The target was a lipoate–protein ligase, or possibly one domain of it. The site addressed by the nanobody (VHH) binder was a largely helical surface with adjoining loops.

Target sequence: MYYGEFKAPKGVIKVSLALTGGVISEIHLSGDFFMYPEEALDDLEQLLVGAKAERAELSKLIEHFYEQRQIQAPMLTPDCFVEAIMRAVRR

Starting nanobody: QVQLVESGGGLVQPGGSLRLSCAASRSLASFFLVGWYRQAPGKERESVASHFLGGTTLYADSVKGRFTISRDNAKNTVYLQMNSLKPEDTAVYYCTTVERETLEDSWGQGTQVTVSS

The two are predicted to dock like this:
Amino acid sequence: MYYGEFKAPKGVIKVSLALTGGVISEIHLSGDFFMYPEEALDDLEQLLVGAKAERAELSKLIEHFYEQRQIQAPMLTPDCFVEAIMRAVRR
Amino acid sequence: QVQLVESGGGLVQPGGSLRLSCAASRSLASFFLVGWYRQAPGKERESVASHFLGGTTLYADSVKGRFTISRDNAKNTVYLQMNSLKPEDTAVYYCTTVERETLEDSWGQGTQVTVSS
């Protein structure tokens, strides 16, 4: 399991993940931040399984997720999650 | 270039059902995601339902439990089953895709859904 953190202005994102052939095979997202809807984080975890651990693909996926779920998370942009994930894989 | 052709829209009474279809000119396996957006007059476009390559489906809260996205890989067709339709579902519905390799978006021409008594 790889681990990474990103401190956003209003909280911290914590990532634990496993890779198989450059693809996310398991991921857990946690941290101290506000996100509405509250259950959306579980959806994001499911969505990230099967994605390539690359900035372009992760950015596209998480941006679409924010649109789809109408995410409300003050000062917590899709890029915050992308950076936390990339820190986990760049050890 | 991907061609997307929507069909199945129309006029329906409140409480009714419609099934939208989106025929793609390429295998559905070539897409990172397929989905449906809608836009009502004077409102911003909103995502309604998405089906991702890994099998995950996501829905807007306003349609959850009433709408179901599905696919038929043999026909390269994406469906949106819309049940318990309400006047606020009145909109033009667009099929969308994102390519796996390029991450480029493609959009259909749209199909009108009108829910009125």

Residues are numbered sequentially along each chain, not by an antibody scheme. All structures and binding changes were predicted computationally, and none was measured at the bench.

The target site combined nonpolar L47, A56, L61 and F65 with polar H64 and Q68 and charged residues including D43, E57, K60 and R69. Each design was built on the best so far, the incumbent, and compared with it. Mutations always refer to the binder.

The CDR3 pair L103→W and D105→W underperformed the starting design in silico. L103 had rested on target A56, and D105 had formed a salt bridge with target K60. The variant could not be placed reliably, possibly because two bulky rings crowded this patch and removed a charge pair.

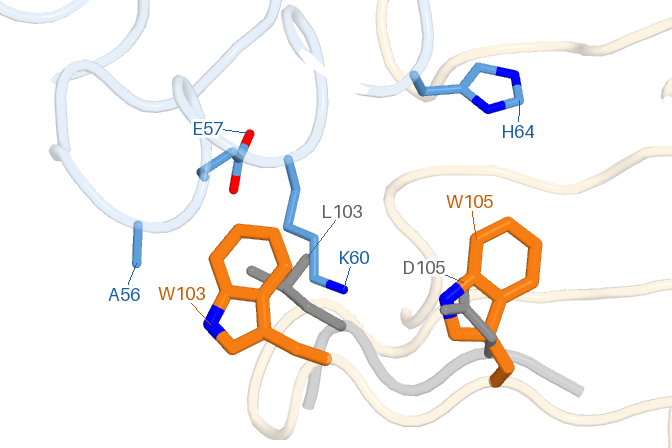
L103→W and D105→W near target A56, E57, K60 and H64, with old side chains gray, new ones orange and target residues blue. Dashes in these pictures mark polar contacts in a single prediction; the description keeps to bonds found in a majority of the models.

L58→T with Y59→S, in CDR2, also underperformed. L58 had lain against target D43 and Q68, its backbone hydrogen-bonded to Q68, whereas Y59 only grazed the target. No dependable binding mode emerged, and the two effects could not be separated.

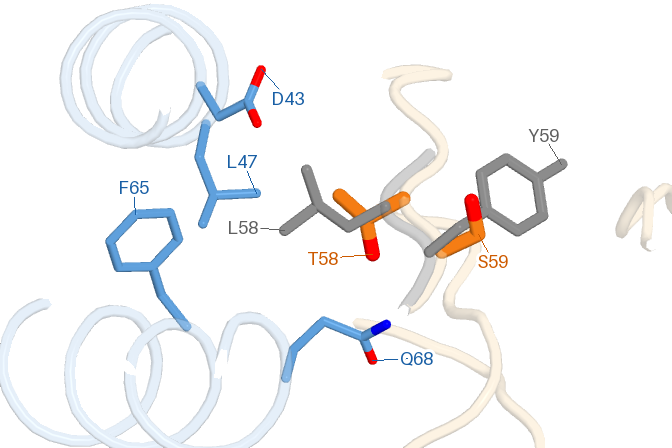
L58→T and Y59→S, laid onto the earlier pose, with target D43, L47, F65 and Q68.

Combining F32→K in CDR1 with V98→Y in CDR3 gave a design that underperformed in silico. F32 had covered target E57 and L61, and V98 had touched target K60. The new arrangement was uncertain, but a charge beside L61 or a large ring beside K60 may have fitted poorly.

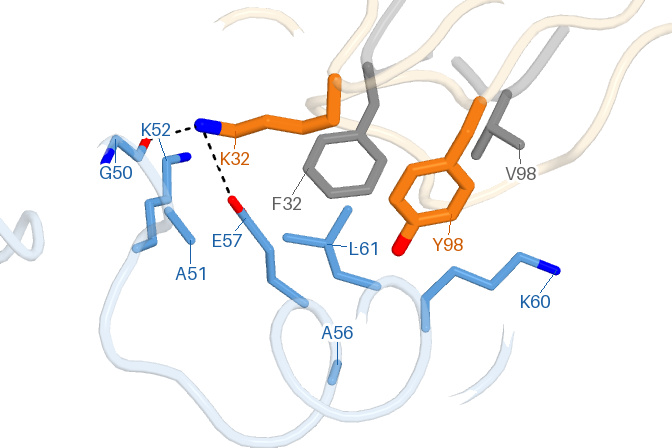
F32→K and V98→Y near target E57, K60 and L61.

V98→D alone underperformed, again without a trustworthy pose. Although aspartate could in principle pair with target K60, the result suggested that valine's compact nonpolar contact with that lysine mattered more.

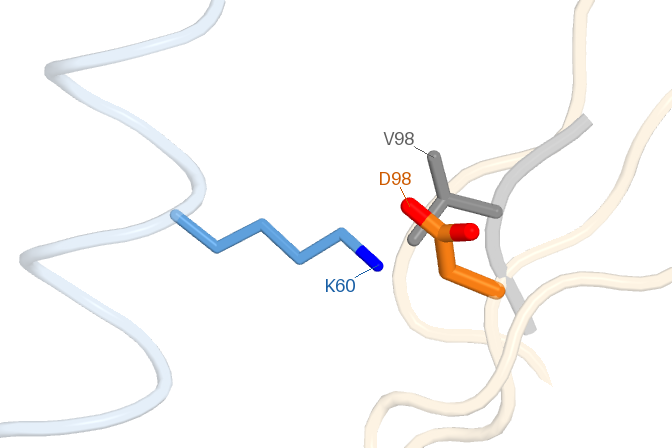
V98→D beside target K60.

With L58→F and L103→I, the design underperformed in silico. The leucines had contacted target D43 and Q68, and target A56, respectively. Both replacements stayed hydrophobic, so shape may have been at fault, but the model was too uncertain to tell.

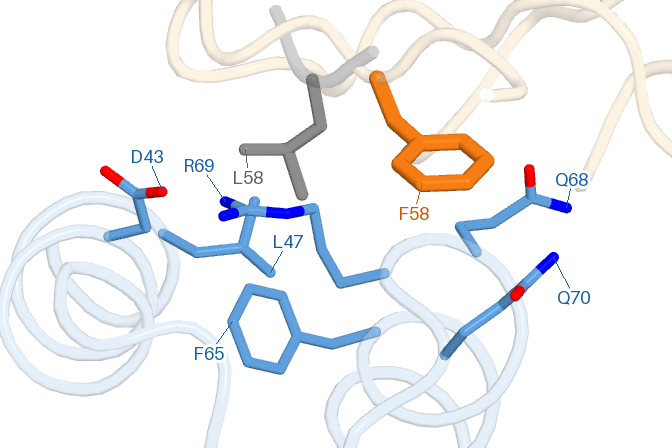
L58→F among target D43, L47, F65, Q68 and R69.

The CDR2 mutations S50→R and F52→M together underperformed. S50 had hydrogen-bonded to target H64 and Q68, while F52 lay against target L47 and H64. The complex became poorly defined, plausibly because arginine needed more room than serine or methionine lacked the ring's flat surface.

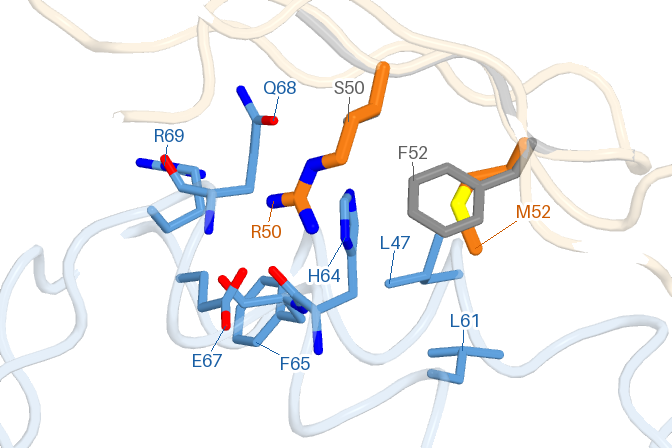
S50→R and F52→M, laid onto the earlier pose, with target L47, H64 and Q68.

F52→Y outperformed the starting design in silico and became the incumbent. Tyrosine kept the contact with target L47 and now hydrogen-bonded to target H64, while binder L103 gained contact with target E57. A ring with a polar tip appeared to suit this boundary between nonpolar and polar surface.

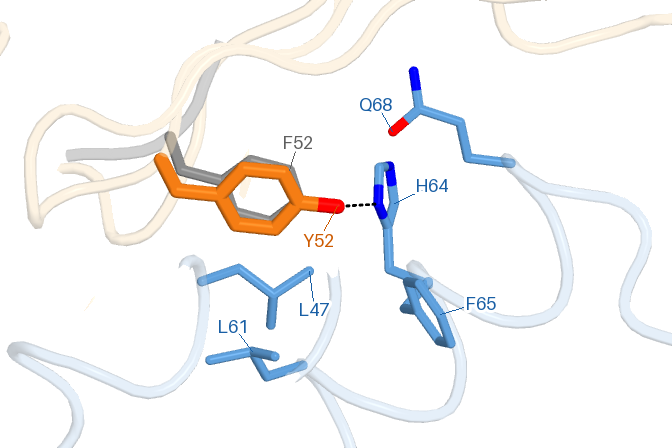
F52→Y with target L47, L61, H64, F65 and Q68.

Y52→K with R100→K underperformed the incumbent by a wide margin. Besides replacing the tyrosine, this altered a CDR3 arginine that had bridged to target E57 while lying against the like-charged target K52. No reliable pose remained, suggesting that the ring, the arginine's particular geometry or both were needed.

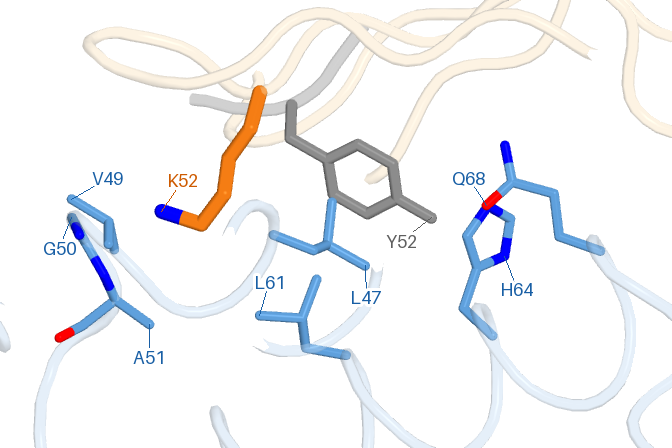
Y52→K near target L47, L61, H64 and Q68.

L33→G with L58→V roughly matched the incumbent in silico and was not kept. CDR1 position 33 lost its contact with target H64, and V58 shifted from target D43 toward F65 and R69, still touching Q68. Binder Y52 now leaned on target H64 and framework Y37 engaged target Q68, perhaps offsetting the loss.

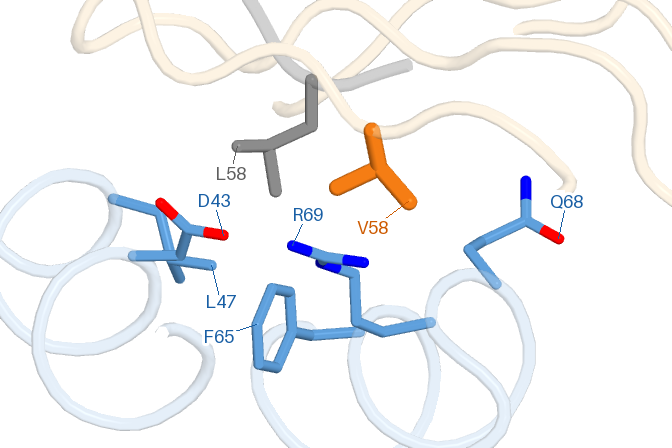
L58→V among target D43, L47, F65, Q68 and R69.

T56→A with L103→E underperformed markedly. In CDR2, T56 had touched target Q46 and L47 and hydrogen-bonded to the Q46 backbone, while L103 had spanned target A56, E57 and K60. The variant's placement was unresolved; either the lost hydroxyl or a new negative charge near E57 could have contributed.

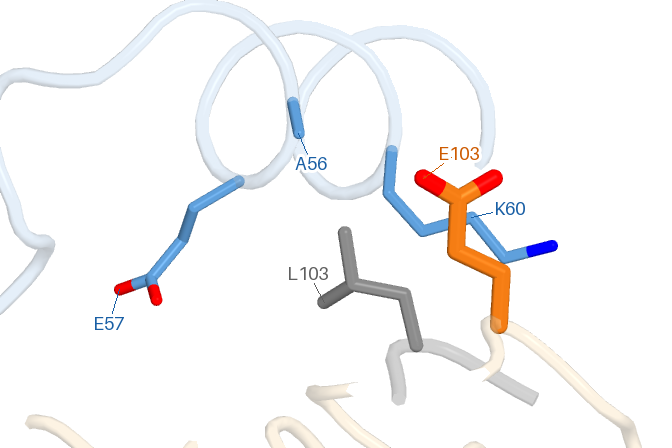
L103→E beside target A56, E57 and K60.

The pair T56→S and R100→D fell far short, underperforming in silico with no credible pose. Serine retained a hydroxyl that could serve target Q46, but aspartate reversed the charge facing target E57. That reversal seemed the likelier cause, although it was not tested alone.

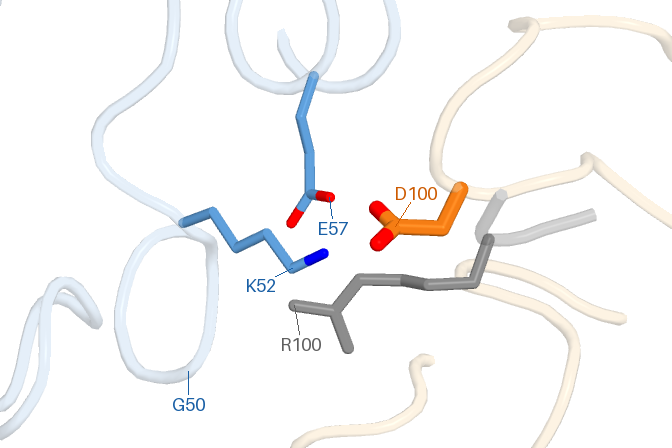
R100→D, laid onto the earlier pose, with target G50, K52 and E57.

Y52→D by itself underperformed severely. Aspartate lacked the ring that had covered target L47 and carried a hydroxyl toward H64, and the complex could not be modelled with confidence. This supported a need for a large, mostly nonpolar residue here.

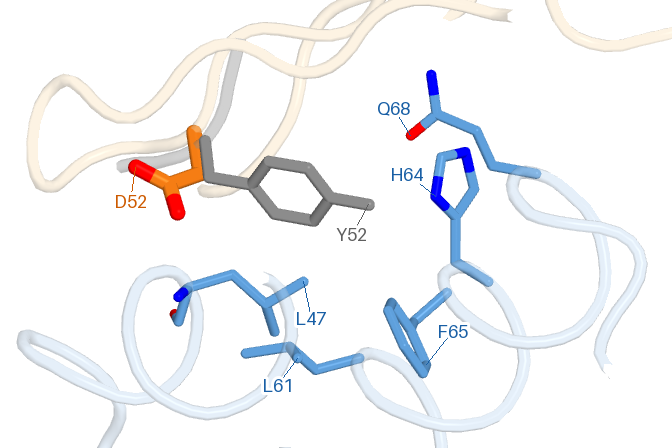
Y52→D, laid onto the earlier pose, with target L47, L61, H64, F65 and Q68.

F32→L with T56→A greatly outperformed the incumbent in silico and replaced it. F32 had by then touched only target L61, whereas the more flexible leucine reached E57, K60 and L61. Binder A56 gave up the hydrogen bond to target Q46 but stayed against Q46 and L47. Neither mutation could be credited alone, though alanine's acceptance here pointed to L103→E as the problem in their earlier pairing.

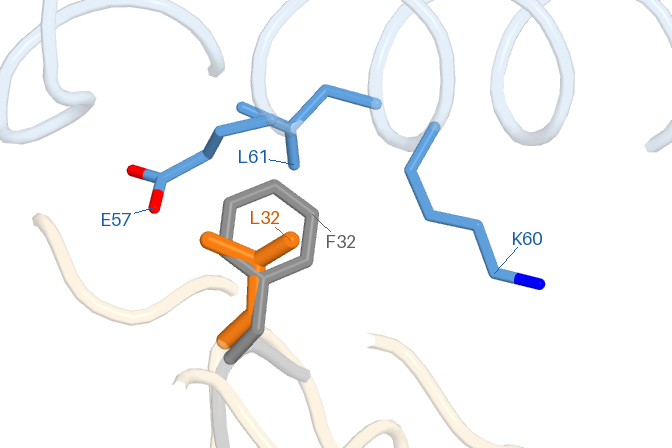
F32→L against target E57, K60 and L61.

L103→I performed about level with the incumbent and was not adopted. Isoleucine met the same target residues, A56, E57 and K60, so either aliphatic shape appeared adequate.

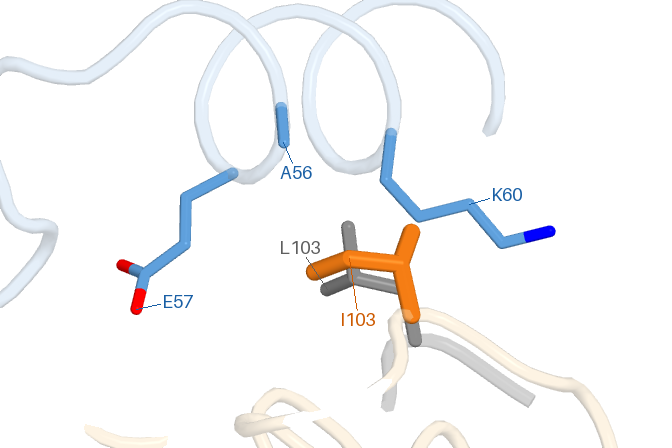
L103→I against target A56, E57 and K60.

S30→D with L58→T outperformed in silico, and both were carried forward. CDR1 position 30 made no persistent target contact before or after. Leucine had lain against target D43, Q68 and R69; threonine instead touched F65 and hydrogen-bonded to Q68 through both backbone and side chain. Around target H64, binder S50 gained a hydrogen bond, Y52 traded its own for packing, and Y37 moved in while losing its bond to target E67. The contacts favored T58 as the explanation without isolating it, and its earlier failure may have reflected Y59→S or the different background.

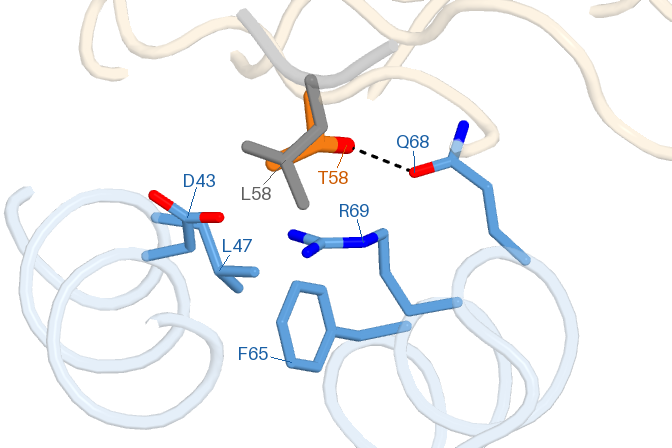
L58→T among target D43, L47, F65, Q68 and R69.

T58→L with V98→W substantially underperformed the incumbent. The restored leucine touched target D43 but lost the contacts with F65 and Q68. Tryptophan extended from target K60 to L61 and H64, while binder Y52 lost its packing on H64. The larger ring may have disturbed its neighbors, and its added contacts brought no net benefit in this pair.

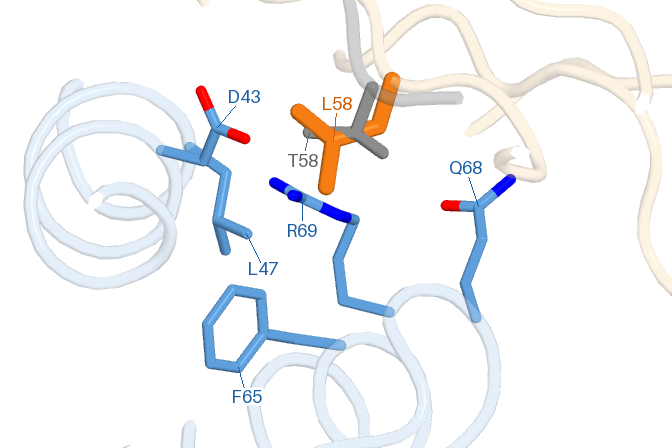
T58→L among target D43, L47, F65, Q68 and R69.

T58→S with R100→F underperformed heavily in silico and left the pose undetermined. Serine lacked the methyl that may have met target F65. Phenylalanine could supply neither the arginine's salt bridge to target E57 nor its hydrogen bond to the target G50 backbone, probably the more serious loss.

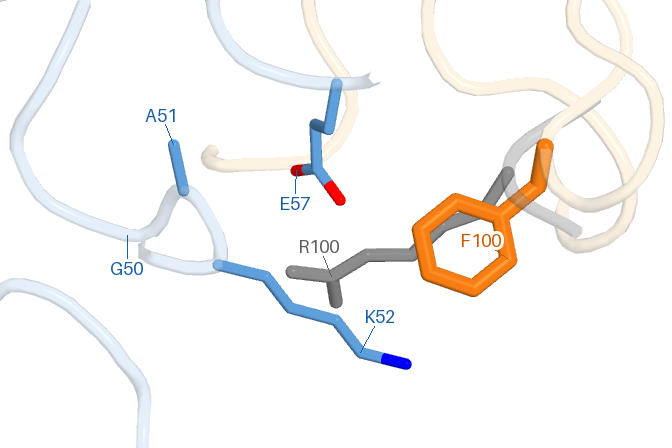
R100→F near target G50, A51, K52 and E57.

The best design overall carried S30→D, F32→L, F52→Y, T56→A and L58→T. It far outperformed the start in silico, with a confidently predicted interface.

Final nanobody: QVQLVESGGGLVQPGGSLRLSCAASRSLADFLLVGWYRQAPGKERESVASHYLGGATTYADSVKGRFTISRDNAKNTVYLQMNSLKPEDTAVYYCTTVERETLEDSWGQGTQVTVSS

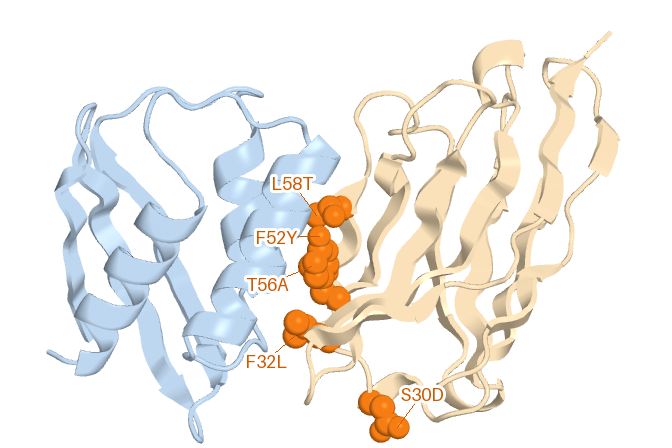
The whole final complex, with the target pale blue, the binder pale orange and side chains differing from the start as orange spheres.

For this target, the predictions favored an aromatic residue, preferably tyrosine, at binder position 52 to cover target L47, L61 and H64. Small hydroxyl residues at binder positions 47, 50 and 58 supplied hydrogen bonds to target Q68, with threonine at 58 also reaching F65 and alanine sufficing at 56. Medium aliphatic side chains suited the target's A56–L61 stretch: leucine at binder position 32, valine at 98, and leucine or isoleucine at 103. Charge pairs completed the modelled interface, with binder R100 facing target E57, binder D105 facing target K60, and framework D61 and K64 facing target R69 and E39/D43, respectively.

The predictions argued most directly against aspartate at binder positions 52 and 98. Less certainly, because these mutations came in pairs, they disfavored replacing R100, adding charge at 32 or 103, and introducing bulky side chains at 50, 58, 98, 103 or 105.